# Side-chain swaps in a minibinder against a fission yeast esterase

The starting design was a 68-residue minibinder that laid two helices and a loop against the isoamyl acetate-hydrolyzing esterase of *Schizosaccharomyces pombe*. All structures and outcomes here were computed, not measured in an assay.

Target sequence: MSDSQDKNYISFEKTEIGQIVSEAPAEKYVSFQKKYFNRLTIIGDSITQKGFTPGGYCAELMNFYQRRLRVDVWGFSGYTSRHVLRYLPEIPLEIDSTKLLIVFLGTNDCQLTETGYMCPVDEFKNNLLALTRPFPHSKIIIVSPGICTKDICFKREQEPYVIAASETVNTLNKSKANSAGLINLYEITKSYPTPELLFTDGLHFSSLGYSLLFNEIVATISKAWPELLPNNLPLQFPHWSEILFT

Starting binder sequence: GLLLDLSNLTREFLYMMRRPYQRQLDELQRFRADRDDSGEGAEKIETAIRMIRQALEQIDDADDDDDD

In silico complex, binder last:
């Protein structure tokens, strides 16, 4: 349902910004958006949705890429890959402008319920491939599930899903060389000297856990695609000193 | 120890990478201060602190070499 004029609600078209957008030529406006809004897109679950806490990996990536990539975050608490795929057509993704895609799913898929896995591992792999298919020109990071130090809701069996994430990266790289990288978060969190301190409740990251993930993301980009590091990307919009006023 | 590949980062972005490691160190030092000083848990925290300090030293060393 669009904006209601009920009570104190003002529709977008009547705001000052809405007036400016409405008056711009459509072709010029669309071209401007594509030129200035290259993106880093993140798709994930609760760990991504909460990735804006102090030191959260989404917040840190926004800071890291300031004025070079728009960081577009789609985190859905409790979602499996099946849930994300079900709603993918309704997510207003900017596919053509996405230079880097991060997919961090599987933590909920690997829950073992009374009737089986919440999303079976072969389906999870197919879902990762389907999620990445719309982005044929992006570099892609697949983040596997990490460990859990406590069972939340159901017991989790992460290892097959880590393997599925790895196989997804291999499939993507066979299709287009050097297009995907893996962050094996399971091994990274398992091998940390104090793994229990990476989590607040045994599942969701503490500030320590989030910082670890951010550093691994930067390390992956630096090793695989240094051209996507912020120092190698153009500044979005001109430097203030270059702007001419007529 | 934690071995970083820092060859592709310039000084400005080395500082941005440094922030999360410094946050990790601050948090670990806080956890260390809050514990009783017993056993395996204390040694694991000290191991994590040494690992993070090593990462910070690598970043600081790379910064000194970057723009000369």
């Amino acid at each position: 349902m669009s904006d209601s004029q009920d009570k104190n609600y003002i529709s977008f078209e009547k705001t000052e910004i809405g007036q400016i957008v409405s008056e711009a030529p459509a072709e010029k406006y669309v071209s401007f958006q594509k030129k200035y809004f290259n993106r880093l897109t993140i798709i994930g679950d609760s760990i991504t949705q909460k990735g804006f806490t102090p030191g959260g990996y989404c917040a840190e990536l926004m800071n890291f890429y300031q004025r070079r990539l728009r960081v577009d975050v789609w985190g859905f608490s409790g979602y499996t890959s099946r849930h994300v795929l079900r709603y993918l057509p309704e997510i207003p993704l900017e596919i053509d402008s996405t230079k880097l895609l991060i997919v961090f799913l599987g933590t909920n898929d690997c829950q073992l319920t009374e009737t089986g896995y919440m999303c079976p591992v072969d389906e999870f792999k197919n879902n990762l491939l389907a999620l990445t298919r719309p982005f044929p020109h992006s570099k892609i990071i697949i983040v596997s599930p990490g460990i859990c130090t406590k069972d939340i809701c159901f017991k989790r069996e992460q290892e097959p899903y880590v393997i599925a994430a790895s196989e997804t990266v291999n499939t993507l790289n066979k299709s287009k060389a050097n297009s995907a990288g893996l962050i094996n978060l399971y091994e990274i969190t398992k091998s940390y000297p104090t793994p229990e301190l990476l989590f607040t409740d045994g599942l969701h990251f503490s500030s320590l856990g989030y910082s670890l993930l951010f550093n691994e993301i930067v390390a992956t980009i630096s090793k695989a695609w240094p051209e996507l590091l912020p120092n190698n990307l153009p500044l979005q919009f001109p430097h203030w000193s270059e702007i001419l006023f007529t | 120890g934690l071995l970083l590949d820092l060859s592709n980062l310039t000084r400005e972005f080395l500082y941005m990478m440094r922030r999360p490691y410094q946050r990790q160190l601050d948090e670990l030092q806080r956890f260390r201060a809050d514990r009783d000083d017993s056993g395996e848990g204390a040694e694991k925290i000290e191991t994590a602190i040494r690992m993070i300090r090593q990462a910070l030293e690598q970043i600081d060393d790379a910064d000194d070499d970057d723009d000369d």

The binder's first helix ran from target Phe64 across Phe214 and Ser211 to Leu197, with binder Arg19 and Arg23 forming salt bridges to target Glu60. The preceding loop lay along target Ser222, Pro226, Leu229 and Asn231, while the second helix covered target Pro193. Below, residues belong to the binder unless assigned to the target.

## Gln24Asn + Thr47Ile + Ala48Asn

The prediction was that Gln24Asn + Thr47Ile + Ala48Asn left binding about unchanged from the start. In the first helix, the shorter Asn24 stayed against target Leu208 and hydrogen-bonded to target Ser211. In the second, positions 47 and 48 loosened their hold on target Pro193, perhaps offsetting that bond. The starting design was retained.

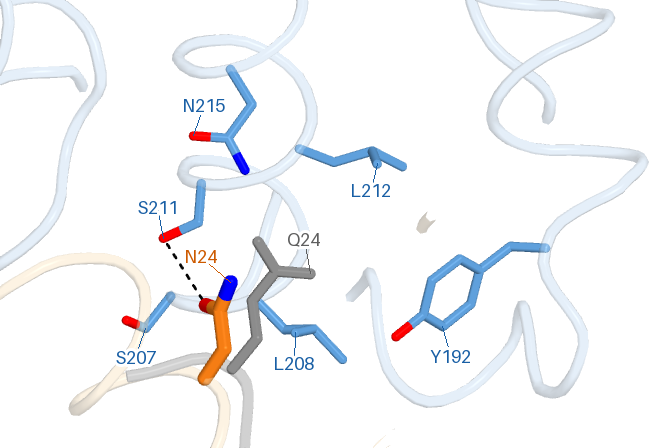
Gln24Asn, with the old side chain gray, the new one orange, and target residues including Leu208 and Ser211 blue. Each close-up shows one of several predicted models, with close polar atoms joined by dashes; the discussion ignores those that don't recur across predictions.

## Thr10Ser + Phe13Glu

Carrying Thr10Ser + Phe13Glu, the binder was predicted to bind far better than the starting design. Ser10 preserved the loop's contact with target Asn231. Glu13 lay against target Phe64, Pro230 and Asn231 as phenylalanine had, but added a hydrogen bond to the backbone of that asparagine. A polar tip may suit this site, although neither swap was tested alone. Both were carried forward.

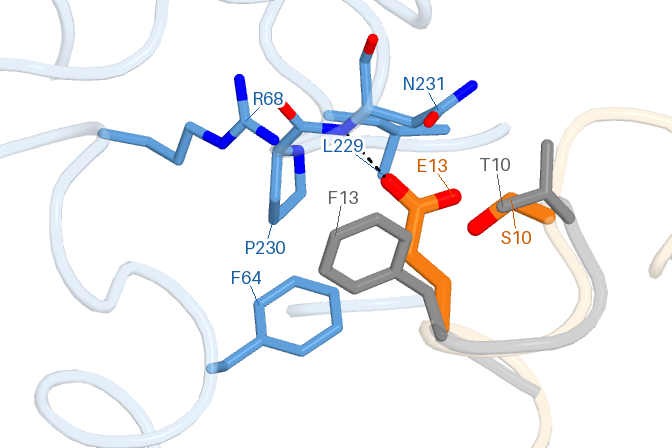
Thr10Ser + Phe13Glu beside target Phe64, Pro230 and Asn231.

## Arg19Ser + Arg23Ser + Gln24Leu

As a result of Arg19Ser + Arg23Ser + Gln24Leu, much predicted affinity was lost, and the swaps were discarded. The arginines had paired with target Glu60, and Gln24 had rested against target Leu208 and Ser211. The altered binder could not be placed reliably, so blaming the loss of charge pairing remains an inference.

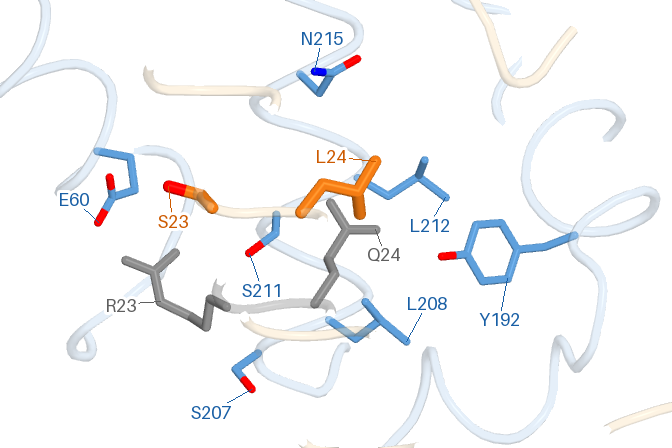
Arg23Ser + Gln24Leu with target Glu60, Leu208 and Ser211.

## Met16His + Lys44Arg

Consider Met16His + Lys44Arg. Relative to the best design so far, predicted affinity was essentially level. His16 stayed against target Phe64 and hydrogen-bonded to target Asn63. Where Lys44 had only grazed the surface, Arg44 bonded to the backbone of target Pro193 and formed a salt bridge with target Glu196. Such polar bonds compete with water, which may explain their poor return. The pair was set aside.

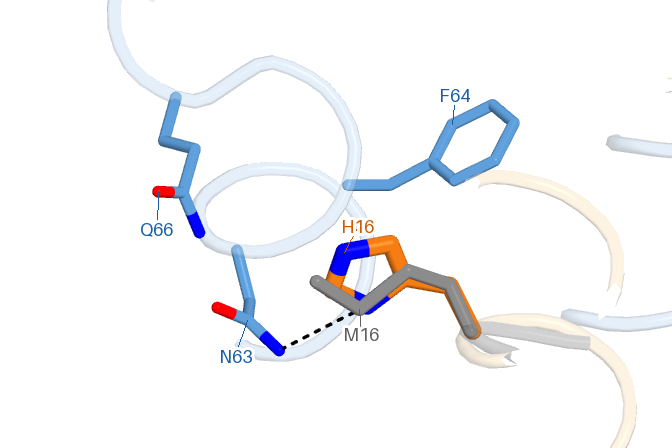
Met16His beside target Asn63, Phe64 and Gln66.

## Leu9Trp + Glu13Tyr + Ile45Tyr

The prediction was that Leu9Trp + Glu13Tyr + Ile45Tyr greatly weakened binding. Trp9 reached target Phe64 but left target Ser222, and neighboring Asn8 and Ser10 lost their contacts. Tyr13 lacked the bond to the backbone of target Asn231. Although Tyr45 settled against target Thr194 and Leu197, the added bulk near the loop may have displaced it. None of the swaps was kept.

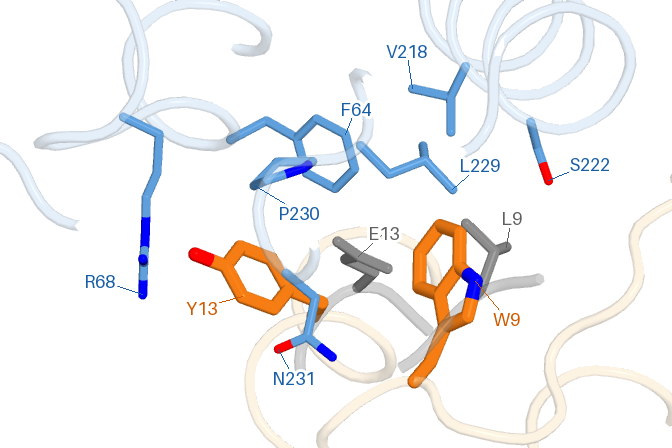
Leu9Trp + Glu13Tyr near target Phe64, Ser222, Leu229 and Asn231.

## Phe31His + Lys44Arg + Thr47Ile

Carrying Phe31His + Lys44Arg + Thr47Ile, the binder was expected to bind like the best design so far, which stayed in place. His31 met target Leu197 as the phenyl ring had, Ile47 took over threonine's contact with target Pro193, and Arg44 only brushed the surface. The new side chains largely repeated the work of the old.

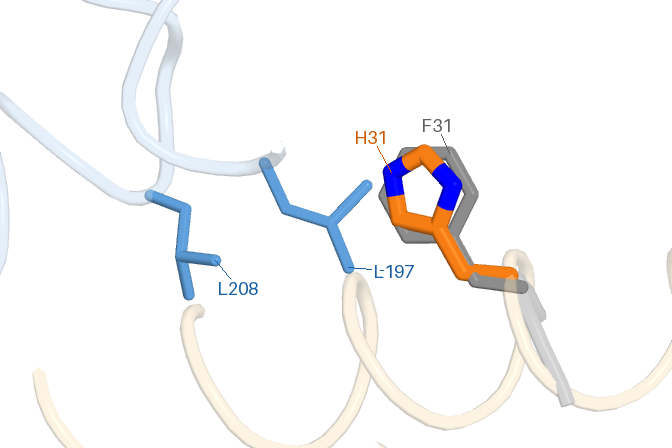
Phe31His near target Leu197 and Leu208.

## Glu13Ala + Pro20Ala + Met51Gln

As a result of Glu13Ala + Pro20Ala + Met51Gln, predicted affinity was neither clearly gained nor lost. Ala13 retained only target Phe64, Ala20 only target Phe214, and Gln51 only target Pro193. New contacts from Met16 and Met17, or relief of proline's strain on the helix, may have compensated. The swaps were not adopted.

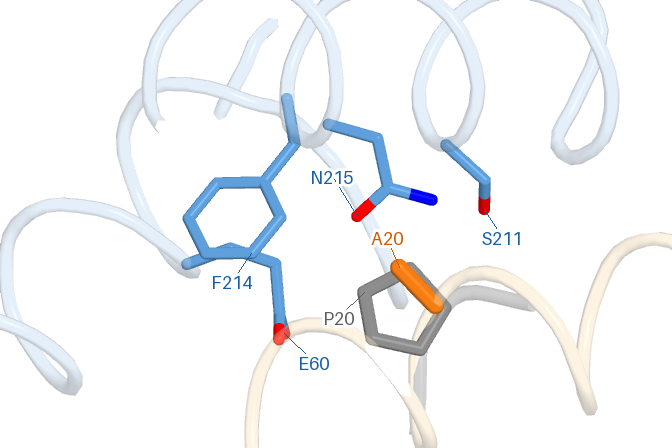
Pro20Ala beside target Ser211, Phe214 and Asn215.

## Glu13Ala + Lys44Arg

Consider Glu13Ala + Lys44Arg. Relative to the best design so far, computed affinity was lowered, and the pair was dropped. Arg44 bonded to target Pro193 and Glu196, but Ala13 scarcely reached target Phe64 and lost the bond to target Asn231. Since Lys44Arg had appeared in neutral designs, shortening residue 13 was the likelier cause.

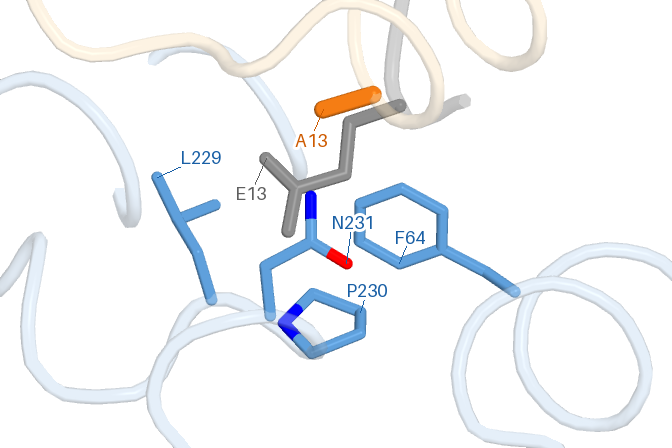
Glu13Ala near target Phe64, Pro230 and Asn231.

## Leu9Phe + Pro20Ser + Thr47Ile

The prediction was that Leu9Phe + Pro20Ser + Thr47Ile strengthened binding. Phe9 kept leucine's contacts and extended to target Val218, while Ile47 remained on target Pro193. Ser20 stayed against target Phe214 and added hydrogen bonds to target Asn215 and the backbone of target Ser211. A small hydroxyl group plausibly suits this partly polar site, though its share of the gain was not isolated. All three swaps were carried forward.

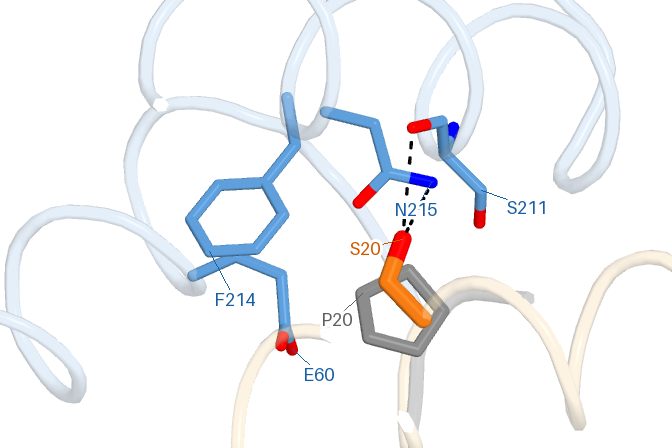
Pro20Ser beside target Ser211, Phe214 and Asn215.

## Phe9Gln + Arg35Tyr

Carrying Phe9Gln + Arg35Tyr, the binder was predicted to bind far worse than the best design so far. Gln9 hydrogen-bonded to target Ser222 but gave up the nonpolar side chains of target Val218 and Leu229. Loop position 35 had little contact before or after, so lost hydrophobic packing at position 9 seemed the better explanation. Both swaps were discarded.

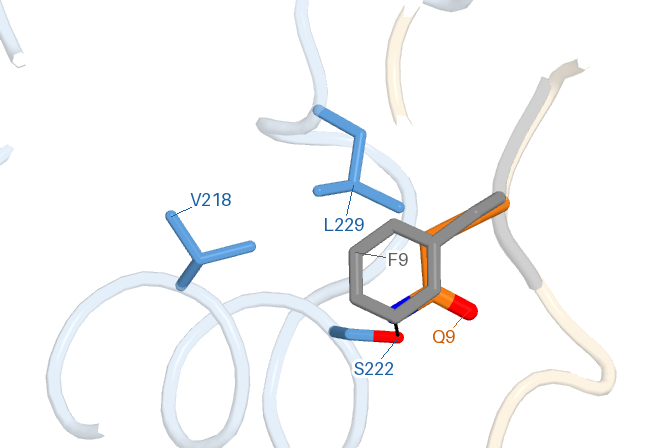
Phe9Gln near target Val218, Ser222 and Leu229.

## Phe9Leu + Glu13Leu + Met16Phe

As a result of Phe9Leu + Glu13Leu + Met16Phe, modelled affinity hardly moved. Leu9 no longer reached target Val218, and Phe16 kept methionine's partners. Leu13 exchanged the backbone hydrogen bond for broader packing that included target Leu229, suggesting that nonpolar contact could stand in for that bond. The swaps were not kept.

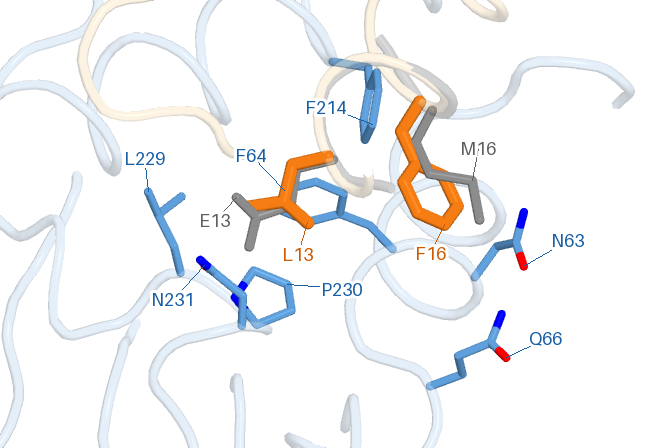
Glu13Leu + Met16Phe near target Asn63, Phe64, Leu229 and Asn231.

## Glu13Ala + Ser20Ala + Met51Gln

Consider Glu13Ala + Ser20Ala + Met51Gln. Predicted affinity fell below that of the best design so far. The alanines removed hydrogen bonds to target Asn231, Ser211 and Asn215, and Gln51 withdrew from target Tyr192. The loop also shifted, costing Asn8 its contacts. Any of these losses could have contributed, and the swaps were dropped.

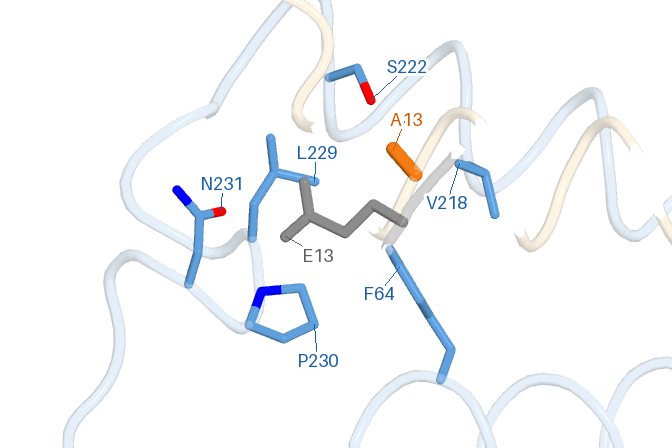
Glu13Ala with target Phe64, Leu229, Pro230 and Asn231.

## Asn8Tyr + Ala48Ile

The prediction was that Asn8Tyr + Ala48Ile weakened binding. Tyr8 still touched target Pro226 but lacked asparagine's bond to the backbone of target Ser222. Ile48 reached target Tyr192, while Met51 lost that contact and Ile47 left target Pro193. The larger side chains may have unsettled both regions, and neither was kept.

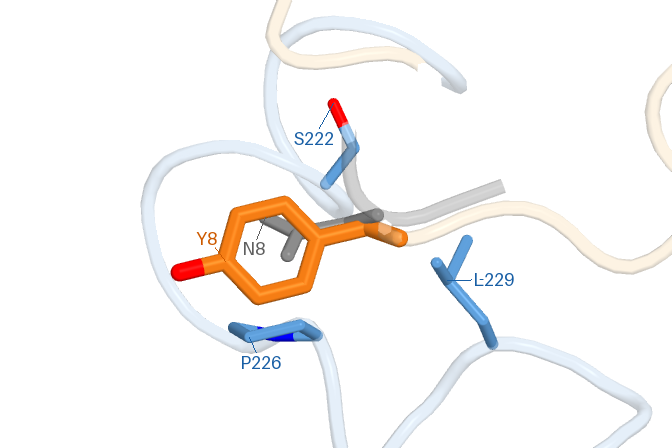
Asn8Tyr near target Ser222, Pro226 and Leu229.

## Arg19His + Ala48Ser

Carrying Arg19His + Ala48Ser, the binder was expected to bind about as well as the best design so far, which was retained. Arg19 had only skimmed target Glu60 in that design, so its replacement by a disengaged histidine probably cost little. The small Ser48 stayed against target Pro193 and hydrogen-bonded to target Thr194, without evident benefit.

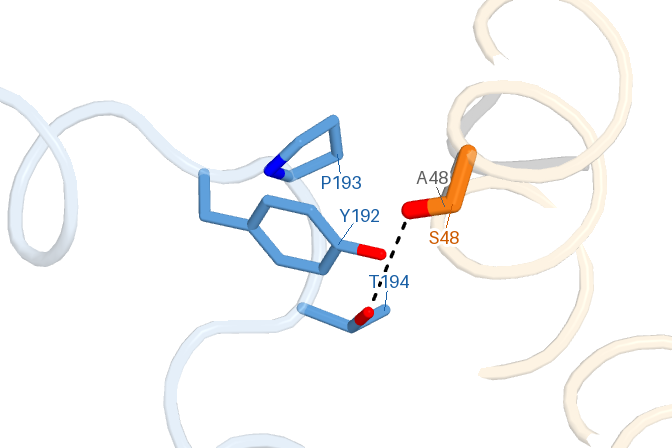
Ala48Ser beside target Tyr192, Pro193 and Thr194.

## Met16His + Lys44Arg + Asp66Leu

As a result of Met16His + Lys44Arg + Asp66Leu, predicted affinity was gained, and all three swaps were carried forward. His16 lay against target Asn63 and Phe64 as methionine had, Arg44 bonded to the backbone of target Pro193, and Gln24 gained a bond to target Tyr192. Position 66, in the acidic end of the second helix, made no lasting contact before or after. The first two swaps had been neutral in an earlier background, so the contacts did not fully explain this gain.

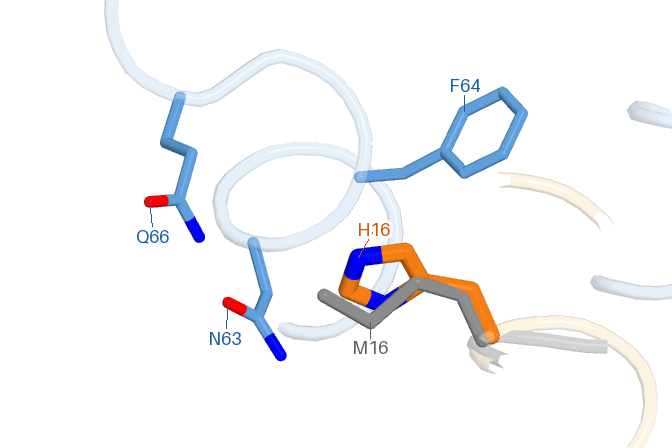
Met16His with target Asn63, Phe64 and Gln66.

## Asn8Lys + Arg19His + Glu27Leu

Consider Asn8Lys + Arg19His + Glu27Leu. Relative to the best design so far, computed affinity was neither appreciably raised nor lowered. Lys8 lost the bond to target Ser222, and His19 lost the salt bridge to target Glu60. Leu27 kept target Ser207 and added nonpolar contact with target Leu208, possibly balancing those losses. The swaps were set aside.

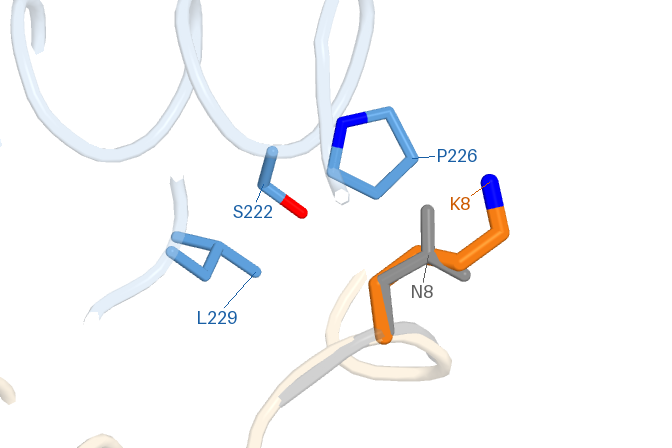
Asn8Lys near target Ser222, Pro226 and Leu229.

## His16Phe + Glu27Ile + Asp65Glu

The prediction was that His16Phe + Glu27Ile + Asp65Glu left binding much the same. One ring replaced another against target Asn63 and Phe64, Ile27 added contact with target Leu208, and position 65 stayed off the interface. Positions 16 and 27 thus appeared tolerant, and the swaps were not adopted.

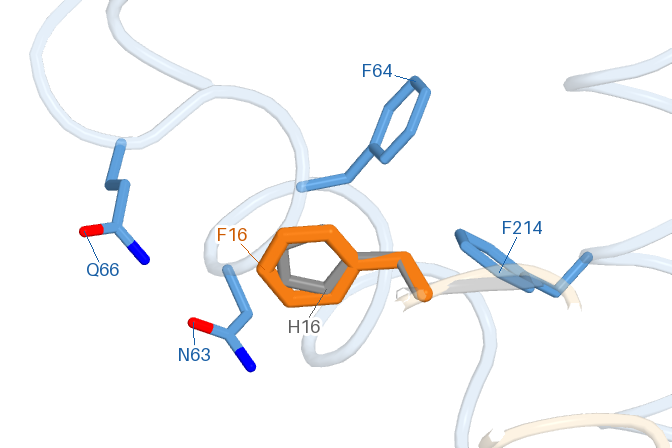
His16Phe near target Asn63, Phe64 and Phe214.

## Phe9Leu + Glu27Ala + Gly39Ser

Carrying Phe9Leu + Glu27Ala + Gly39Ser, the binder was predicted to bind like the best design so far, which it did not replace. Leu9 held only target Leu229, Ala27 scarcely reached target Ser207, and loop position 39 remained unengaged. Leucine again seemed to supply enough hydrophobic contact at position 9.

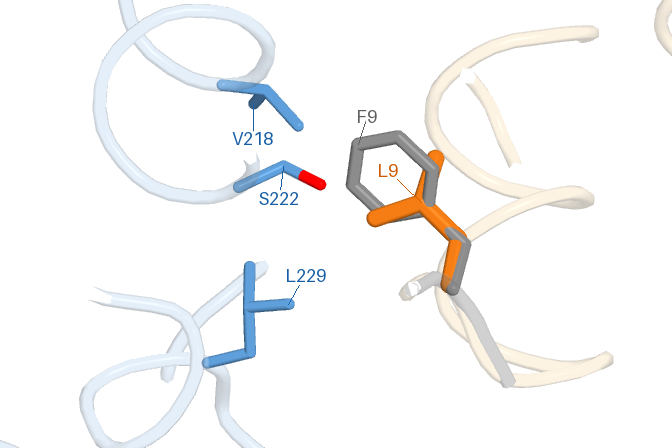
Phe9Leu near target Val218, Ser222 and Leu229.

## The final design and what the target wants

The best design overall arose from Met16His + Lys44Arg + Asp66Leu, added to Thr10Ser + Phe13Glu and Leu9Phe + Pro20Ser + Thr47Ile. It was predicted to bind far better than the start, with a confidently modelled interface.

Final binder sequence: GLLLDLSNFSREELYHMRRSYQRQLDELQRFRADRDDSGEGAERIEIAIRMIRQALEQIDDADDDLDD

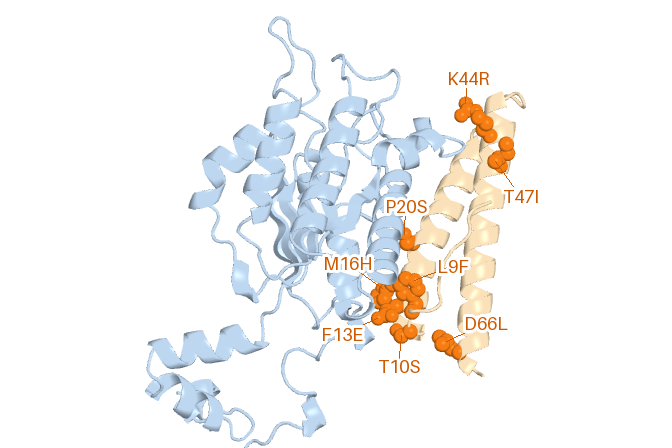
The final complex, with the target pale blue, the binder pale orange, and side chains that differ from the start as orange spheres.

Because swaps always came in groups, preferences at single positions are inferences. In the loop, the predictions favor phenylalanine or leucine at position 9, against target Leu229. Along the first helix, they favor glutamate at 13, which spans target Phe64 and Pro230 and bonds to the backbone of target Asn231, although leucine was tolerated. They also favor serine at 20, near target Ser211 and Asn215, and keeping Arg23 opposite target Glu60 with Gln24 beside it. On the second helix, they favor a small residue at 48, flanked by Arg44, Ile47 and Met51 around target Pro193. Positions 16, 19, 27 and 31 appeared more forgiving.

The predictions argue against glutamine at 9, tryptophan at 9 combined with tyrosines at 13 and 45, and tyrosine at 8 combined with isoleucine at 48. They usually disfavor alanine at 13, and they strongly disfavor replacing Arg19, Arg23 and Gln24 together with serines and leucine.